Designing a nanobody against an archaeal PadR family regulator

The target is an archaeal transcriptional regulator of the PadR family, or possibly one domain of it. The site is a largely hydrophobic helical surface bordered by charged residues and loops. The binder is a 117-residue nanobody.

Target sequence: MRGLLGFLILFLLSKKPMHGQEIADELAKRRGDKPSPGTIYPALKSLKYAGFLREEEKVGKTITYSLTPRGMKAFHIAKRRFTRTFLGVLS

Starting nanobody: QVQLQESGGGLVQPGGSLRLSCAASGSIAGYDIVGWYRQAPGKQREPVAISLSGLVQLYAEPVKGRFTISRDNAQNKVYLQMNSLKPEDTAVYYCWLMKDDGSPGSWGQGTQVTVSS

Here is the predicted structure of the unmutated complex.
């Protein structure tokens, strides 16, 4: 299941802007393990390079990320794809 | 591979509720994708509810609004709360866990749910 981490990051950012630590904490709360900085930050970089998110604000060393309009569209497309994959529906 | 055992099935009247439980033999923390499937007599096994990392829940249209999937990593359990049950929900229900790494998922042994007057 490639891209699940990327999809979950898009999901979280669809709710509100978040910094990387908040994203890691939310994933740990639900999954029972916390993605390492060596996992989460390359995923954030990849999504930023693809134009799906941007850095909104830097306070000290903390960077807040948000979805671009392209990122929001990608989230909805990815959600539809996961629905088709797991529920077998064409929607 | 973790071993899975469902429980909580049984006979219930239409409109009733059941809570299915799926107990895992070990930690489920590494299983990003959990789900419930069902198989009615003479039909193919079909997905009912899927949870993606505990953050995104997907439901088959016939059960939307009536069924709720949840997980408890501390107890290594997955649940399906089934409300407003209908005769069409009669099936063997299976839990299923999968890691996000391409490995085959693990299936439970199934529990019978029968909704009848």
């Amino acid at each position: 299941m490639r891209g699940l981490l990327g999809f979950l990051i898009l999901f979280l950012l669809s709710k509100k802007p978040m910094h990387g630590q908040e994203i890691a904490d939310e994933l740990a709360k639900r999954r029972g393990d916390k993605p390492s900085p060596g996992t989460i930050y390359p995923a954030l970089k990849s999504l930023k390079y693809a134009g799906f998110l941007r850095e909104e604000e830097k306070v000290g060393k903390t960077i807040t990320y948000s979805l671009t309009p392209r990122g929001m569209k990608a989230f909805h497309i990815a959600k539809r794809r996961f629905t088709r994959t797991f529920l077998g529906v064409l929607s | 591979q973790v071993q899975l055992q469902e429980s909580g099935g049984g006979l219930v009247q239409p409109g009733g509720s059941l809570r299915l439980s799926c107990a895992a033999s070990g930690s489920i923390a590494g299983y990003d994708i959990v789900g419930w499937y069902r198989q009615a007599p003479g039909k193919q096994r079909e997905p009912v509810a899927i949870s993606l990392s505990g953050l995104v829940q997907l439901y088959a249209e016939p059960v939307k609004g009536r069924f709720t999937i949840s997980r408890d990593n501390a107890q290594n359990k997955v649940y399906l709360q089934m409300n407003s049950l209908k005769p069409e929900d009669t099936a063997v229900y299976y839990c299923w866990l999968m890691k996000d790494d391409g490995s085959p998922g693990s299936w439970g042994q199934g529990t019978q749910v029968t909704v009848s007057s």

Numbering runs sequentially along each chain, with no antibody scheme. All structures and effects of mutation here are inferred from computer prediction, and none is measured. Each trial mutates the best design so far, called the template, and is compared with it.

Trial 1 makes I33P+D100P. I33 in CDR1 rests on target M1 and F86, while D100 in CDR3 touches target M1 and L4 and hydrogen-bonds to the M1 backbone. As long as both prolines are included, the binder is predicted to underperform the template. No reliable pose emerges. Proline restricts the backbone and may distort either loop.

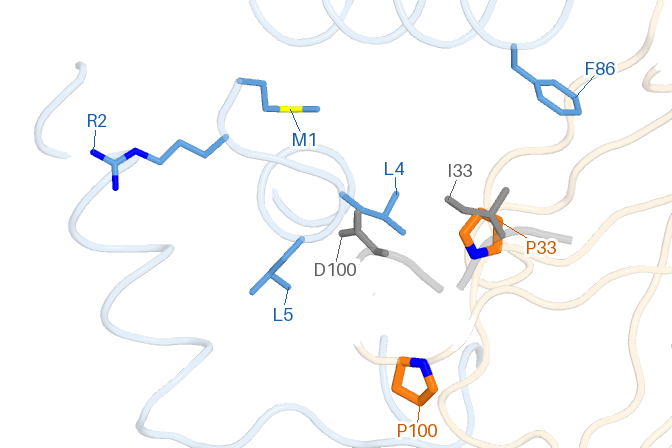
I33P+D100P near target M1, L4 and F86, with old side chains gray, new ones orange and target residues blue. Each close-up shows one of several predicted models, with close polar atoms joined by dashes; only those that persist from model to model count as bonds in the text.

Trial 2 makes I50D+W96F. I50 in CDR2 and W96 in CDR3 both lie against target F86. For this variant, predicted affinity declines. Its placement is uncertain, but a carboxylate beside a phenyl ring would be costly to bury, and the smaller ring at 96 may cover less surface.

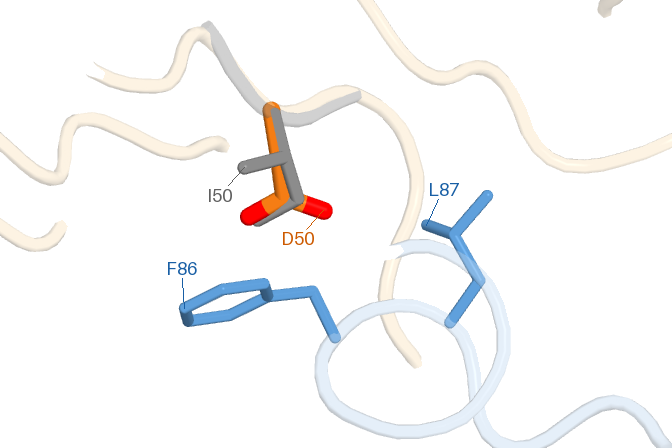
I50D, laid onto the earlier design's pose, near target F86 and L87.

Trial 3 makes I50F+V56F in CDR2, where I50 meets target F86 and V56 meets target F7 and F11. Owing to this pair, the modelled complex strengthens greatly. Both rings keep the old contacts, with F50 adding target L87 and F56 adding target K79. Binder L58 also shifts from target F82 to T83 and F86. The larger side chains probably fill this aromatic surface more completely, though their shares cannot be separated. The variant becomes the template.

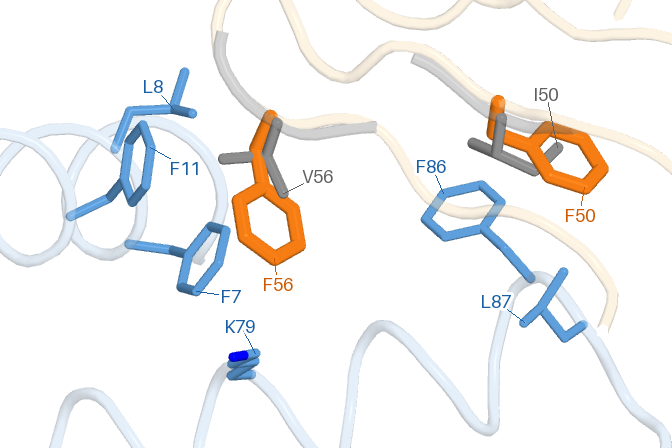
I50F+V56F among target F7, F11, K79, F86 and L87.

Trial 4 makes F56A+L58Y. F56 covers target F7, F11 and K79, and nearby L58 touches target T83 and F86. In the event of these mutations, predicted affinity falls sharply, and the binder has no dependable pose. Alanine removes a whole ring from the interface, while tyrosine may be too bulky for the leucine's place.

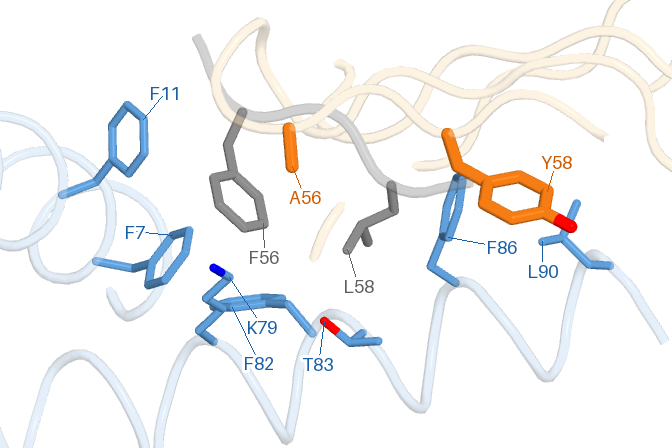
F56A+L58Y near target F7, F11, T83 and F86.

Trial 5 makes F56W+Y59R, replacing the same ring and a CDR2 tyrosine that only grazes target L87. As long as these are included, the binder is expected to fall short of the template. W56 keeps the old contacts and adds target F82, R59 remains peripheral, and binder L55 trades target L27 for F11. The contacts offer no clear explanation, and a wider footprint evidently need not mean a better fit.

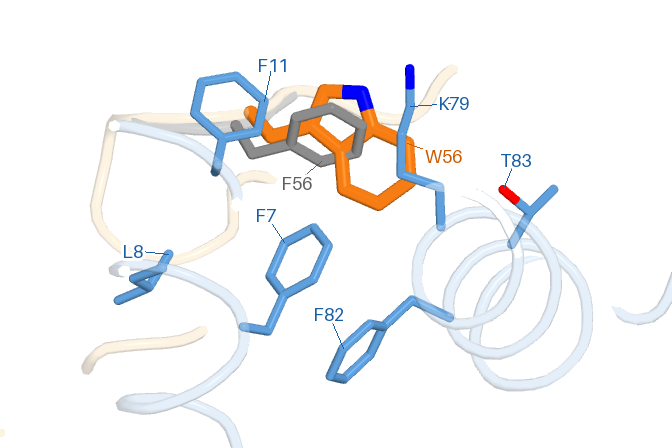
F56W beside target F7, F11, K79 and F82.

Trial 6 makes F50K+G54I. F50 sits on target F86 and L87, and the backbone of G54 in CDR2 hydrogen-bonds to target R30. For this variant, predicted affinity declines steeply, with no trustworthy pose. Lysine would bring charge into a nonpolar patch, and isoleucine may not tolerate a backbone shape open to glycine.

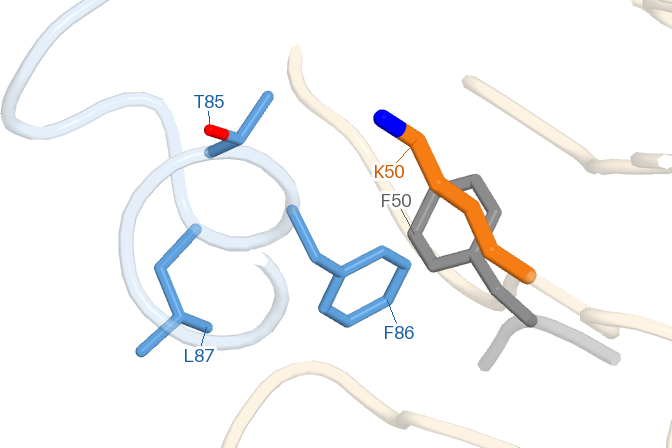
F50K near target F86 and L87.

Trial 7 makes F56M+D100Q, altering the ring on target F7, F11 and K79 and the aspartate on target M1 and L4. Owing to these mutations, the modelled complex weakens greatly. Q100 preserves the aspartate's contacts, hydrogen bond included, but M56 misses target F11 and binder L52 loses target L4. A flexible chain may be a poor substitute for a flat ring, although glutamine could share the blame.

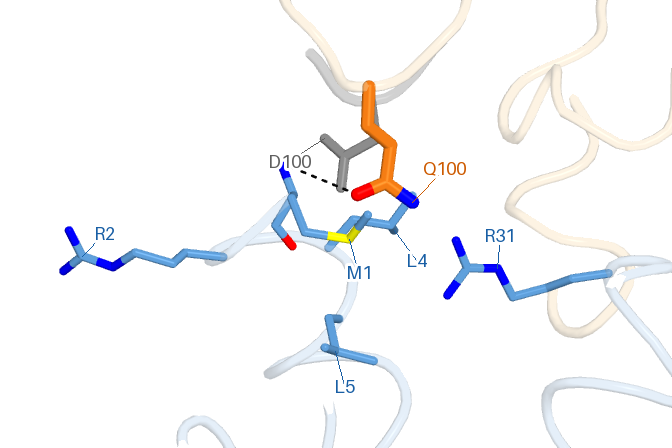
D100Q beside target M1 and L4.

Trial 8 makes F56T+D100H at the same two positions. In the event of this pair, affinity is predicted to decrease sharply. No convincing pose is found. Threonine is small and polar for a place between two target phenylalanines, and histidine may fit awkwardly at the target's amino terminus.

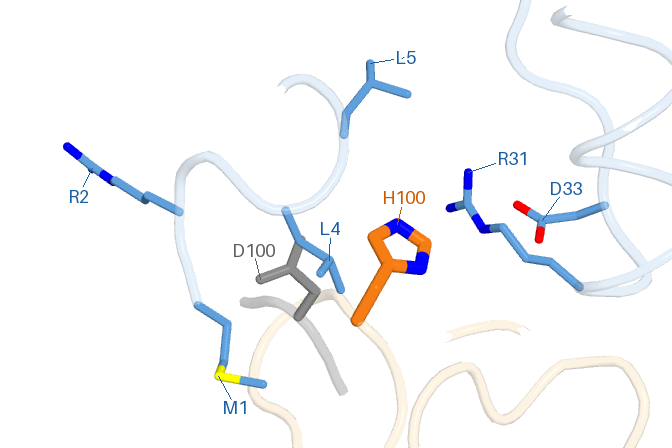
D100H near target M1, R2 and L4.

Trial 9 makes F50I+L55N. F50 contacts target F86 and L87, and L55 in CDR2 leans on target L27 and R30. As long as both are included, the binder is predicted to trail the template badly, and its placement is unresolved. Isoleucine at 50 gave a pose in the starting design, so suspicion also falls on a polar amide among the target's leucines.

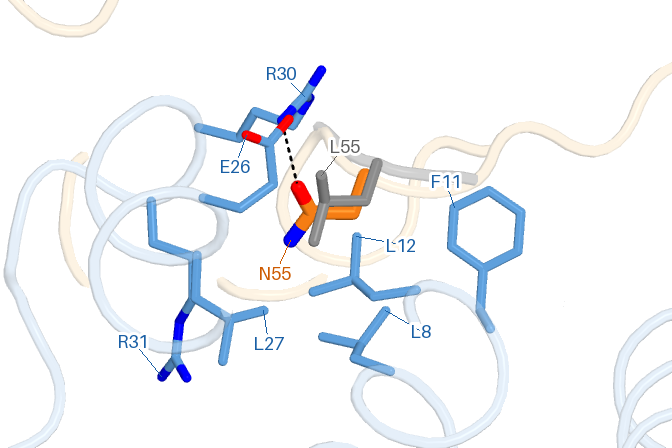
L55N near target L8, L12, L27 and R30.

Trial 10 makes D32P+G54K. D32 in CDR1 touches target L4 and forms a salt bridge with target R31, while G54 bonds through its backbone to target R30. For this variant, computed affinity declines. P32 and K54 still touch target L4 and R30 respectively, but both polar links disappear, as does the bond from binder D100 to target M1. Those losses plausibly explain the result.

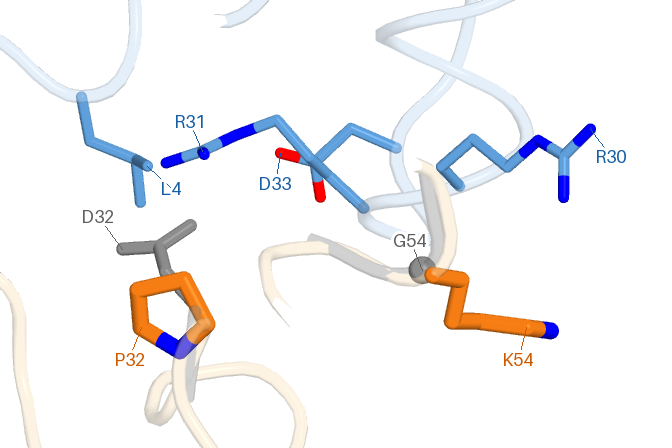
D32P+G54K beside target L4, R30 and R31.

Trial 11 makes A29S+F50I. A29 in CDR1 brushes target R31 and D33, and F50 spans target F86 and L87. Owing to this pair, the modelled complex weakens. S29 stays marginal, I50 reaches only target F86, and binder D100 loses hold of target M1. The missing ring is the likelier cause, though the serine is not tested alone.

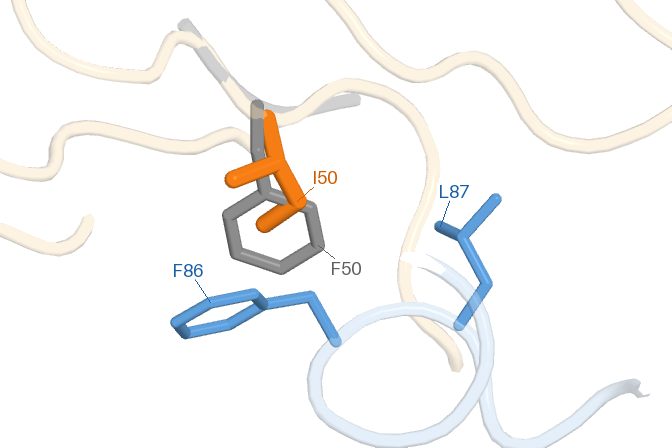
F50I beside target F86 and L87.

Trial 12 makes G30S+S53R. G30 in CDR1 has no consistent contact, and S53 in CDR2 touches only target R31. In the event of these mutations, predicted affinity increases. S30 merely skims target R31, whereas R53 extends over target L4, L8 and R31, and the backbone of binder A29 gains a hydrogen bond to R31. Packing by arginine's long aliphatic stem may outweigh the repulsion between like charges, perhaps helped by binder D32 nearby. Both mutations enter the template.

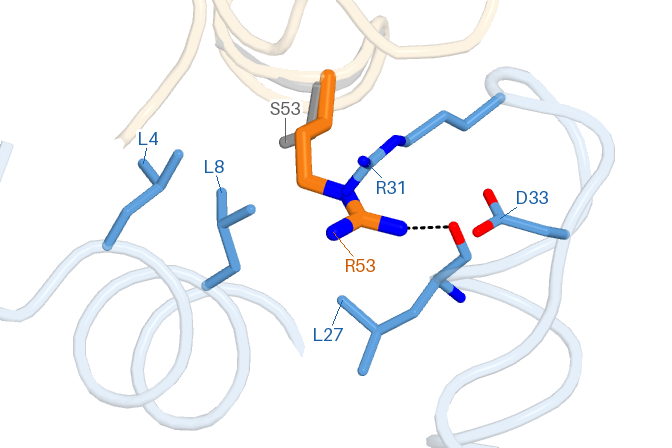
S53R beside target L4, L8 and R31.

Trial 13 makes L55I+D100N. L55 now touches target L8, L27 and R30, and D100 remains on target M1 and L4. As long as this pair is included, the binder is predicted to outbind the template. I55 gives up target R30 and gains F11 and L12, while N100 repeats the aspartate's contacts. Isoleucine's branching seems to suit this hydrophobic cluster. The pair is carried forward.

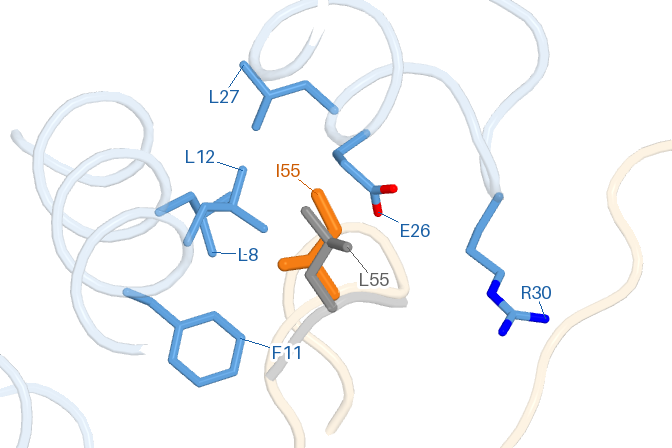
L55I among target L8, F11, L12 and L27.

Trial 14 makes F50I+F56V, restoring the starting residues at the positions facing target F86 and L87 and target F7, F11 and K79. For this variant, predicted affinity declines greatly. I50 loses target L87, V56 exchanges target K79 for L8, and binder L58 slips from target T83 and F86 back to F82. This mirrors trial 3 and suggests that the later mutations cannot replace the two rings.

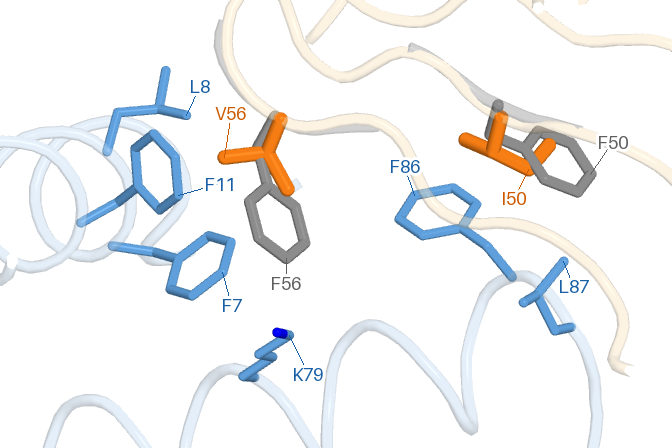
F50I+F56V near target F7, F11, F86 and L87.

Trial 15 makes F50W+L52Y. F50 lies on target F86 and L87, and L52 in CDR2 nestles among target L4, F7, F82 and F86. Owing to these mutations, the modelled complex weakens severely and has no settled pose. Both replacements are larger, and the enclosed position 52 probably has little room for a ring and hydroxyl.

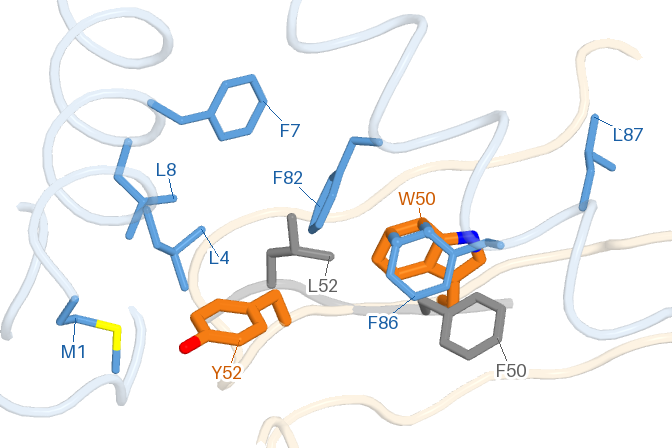
F50W+L52Y near target L4, F7, F82 and F86.

Trial 16 makes F50W+L58M, changing the same ring and the leucine on target T83, F86 and L87. In the event of this pair, predicted affinity drops sharply. W50 retains only target F86 and M58 only target T83. Binder framework residues Y37 and R45 reach target L90, but binder L52 loses target F86 and framework N73 loses its bond to target R30. The interface appears to shift, perhaps because tryptophan is too large.

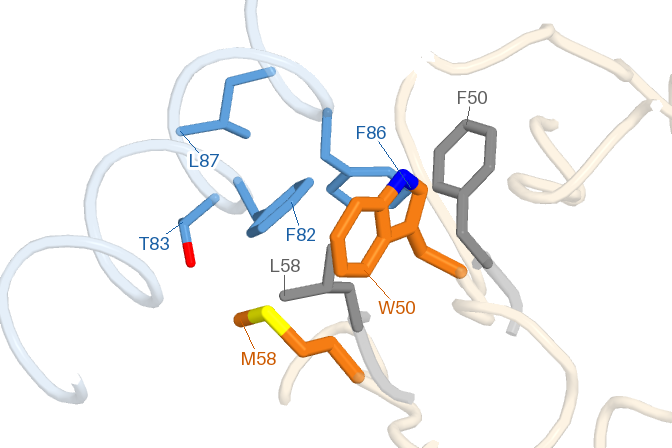
F50W+L58M beside target T83, F86 and L87.

Trial 17 makes M98K+N100D in CDR3. M98 lightly touches target M1 and F86, and N100 contacts target M1 and L4 with a hydrogen bond to the M1 backbone. As long as these are included, the binder is expected to track the template closely. K98 makes no lasting contact, D100 packs without the bond, and binder N73 loses its bond to target R31. This edge seems tolerant of these changes, hinting that L55I supplied the gain in trial 13. The template is kept.

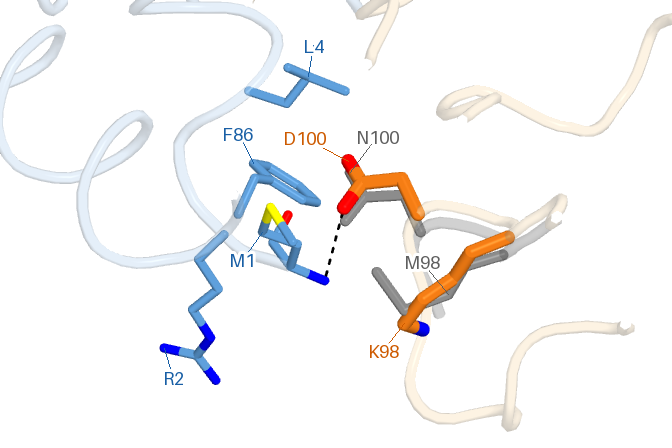
M98K+N100D near target M1, L4 and F86.

Trial 18 makes F56M+Y59N, replacing the ring on target F7, F11 and K79 and the tyrosine at the fringe of target L87. For this variant, predicted affinity declines. M56 keeps all three partners and N59 stays peripheral, but binder L52, R53 and L58 lose target F82, L4 and T83 respectively. The ring may help seat its neighbors, although Y59 could matter too.

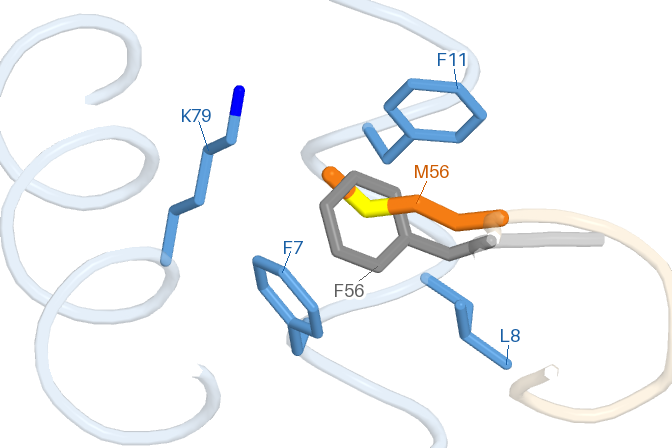
F56M beside target F7, F11 and K79.

Trial 19 makes R53S+L58R. R53 covers target L4, L8 and R31, and L58 covers target T83, F86 and L87. Owing to these mutations, the modelled complex weakens. S53 keeps only target R31, while R58 forfeits the leucine's packing and approaches the positive charge of target K79. Here, unlike at 53, arginine brings likely repulsion without compensating contact.

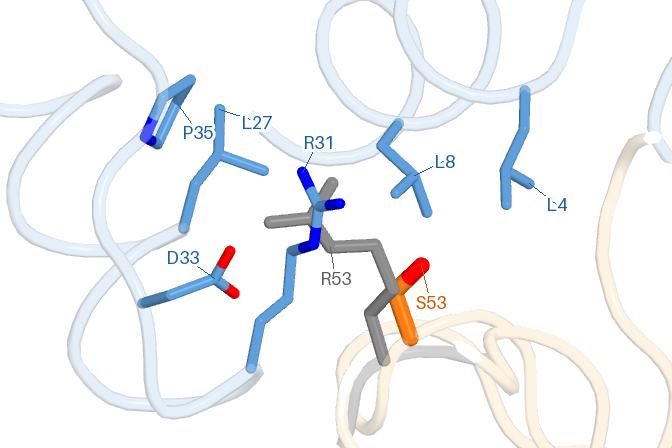
R53S near target L4, L8 and R31.

The best design is the one from trial 13, carrying G30S+I50F+S53R+L55I+V56F+D100N. It is predicted to bind far better than the start, with moderate confidence in the modelled interface.

Final nanobody: QVQLQESGGGLVQPGGSLRLSCAASGSIASYDIVGWYRQAPGKQREPVAFSLRGIFQLYAEPVKGRFTISRDNAQNKVYLQMNSLKPEDTAVYYCWLMKNDGSPGSWGQGTQVTVSS

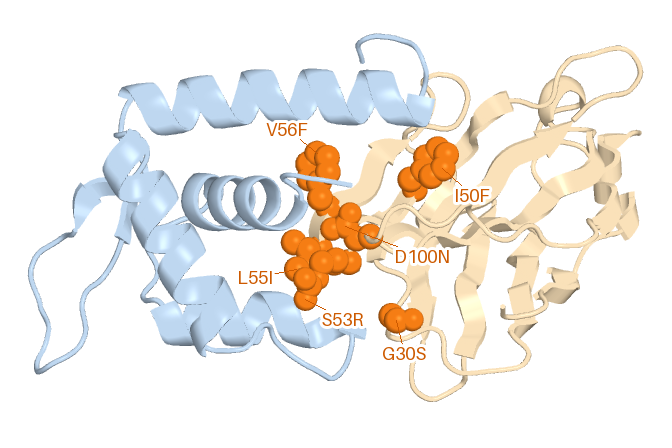
The final complex, with the target pale blue, the binder pale orange and side chains that differ from the start as orange spheres.

The predictions favor a closely fitted hydrophobic CDR2, with the caution that every mutation was tested in a pair. They favor phenylalanine at binder 50 against target F86 and L87, and at 56 against target F7, F11 and K79. Aliphatic residues complete the core: L52 among target L4, F7, F82 and F86, I55 against target L8, F11, L12 and L27, and L58 against target T83, F86 and L87. At the rim, they favor a long arginine at 53 and keeping D32, G54 and N73 for polar links to target R30 and R31. Position 100 appears to accept asparagine or aspartate. They disfavor charge at 50 or 58, small or polar residues at 55 or 56, methionine in place of F56, prolines in the contacting loops, and side chains bulkier than those the core already holds.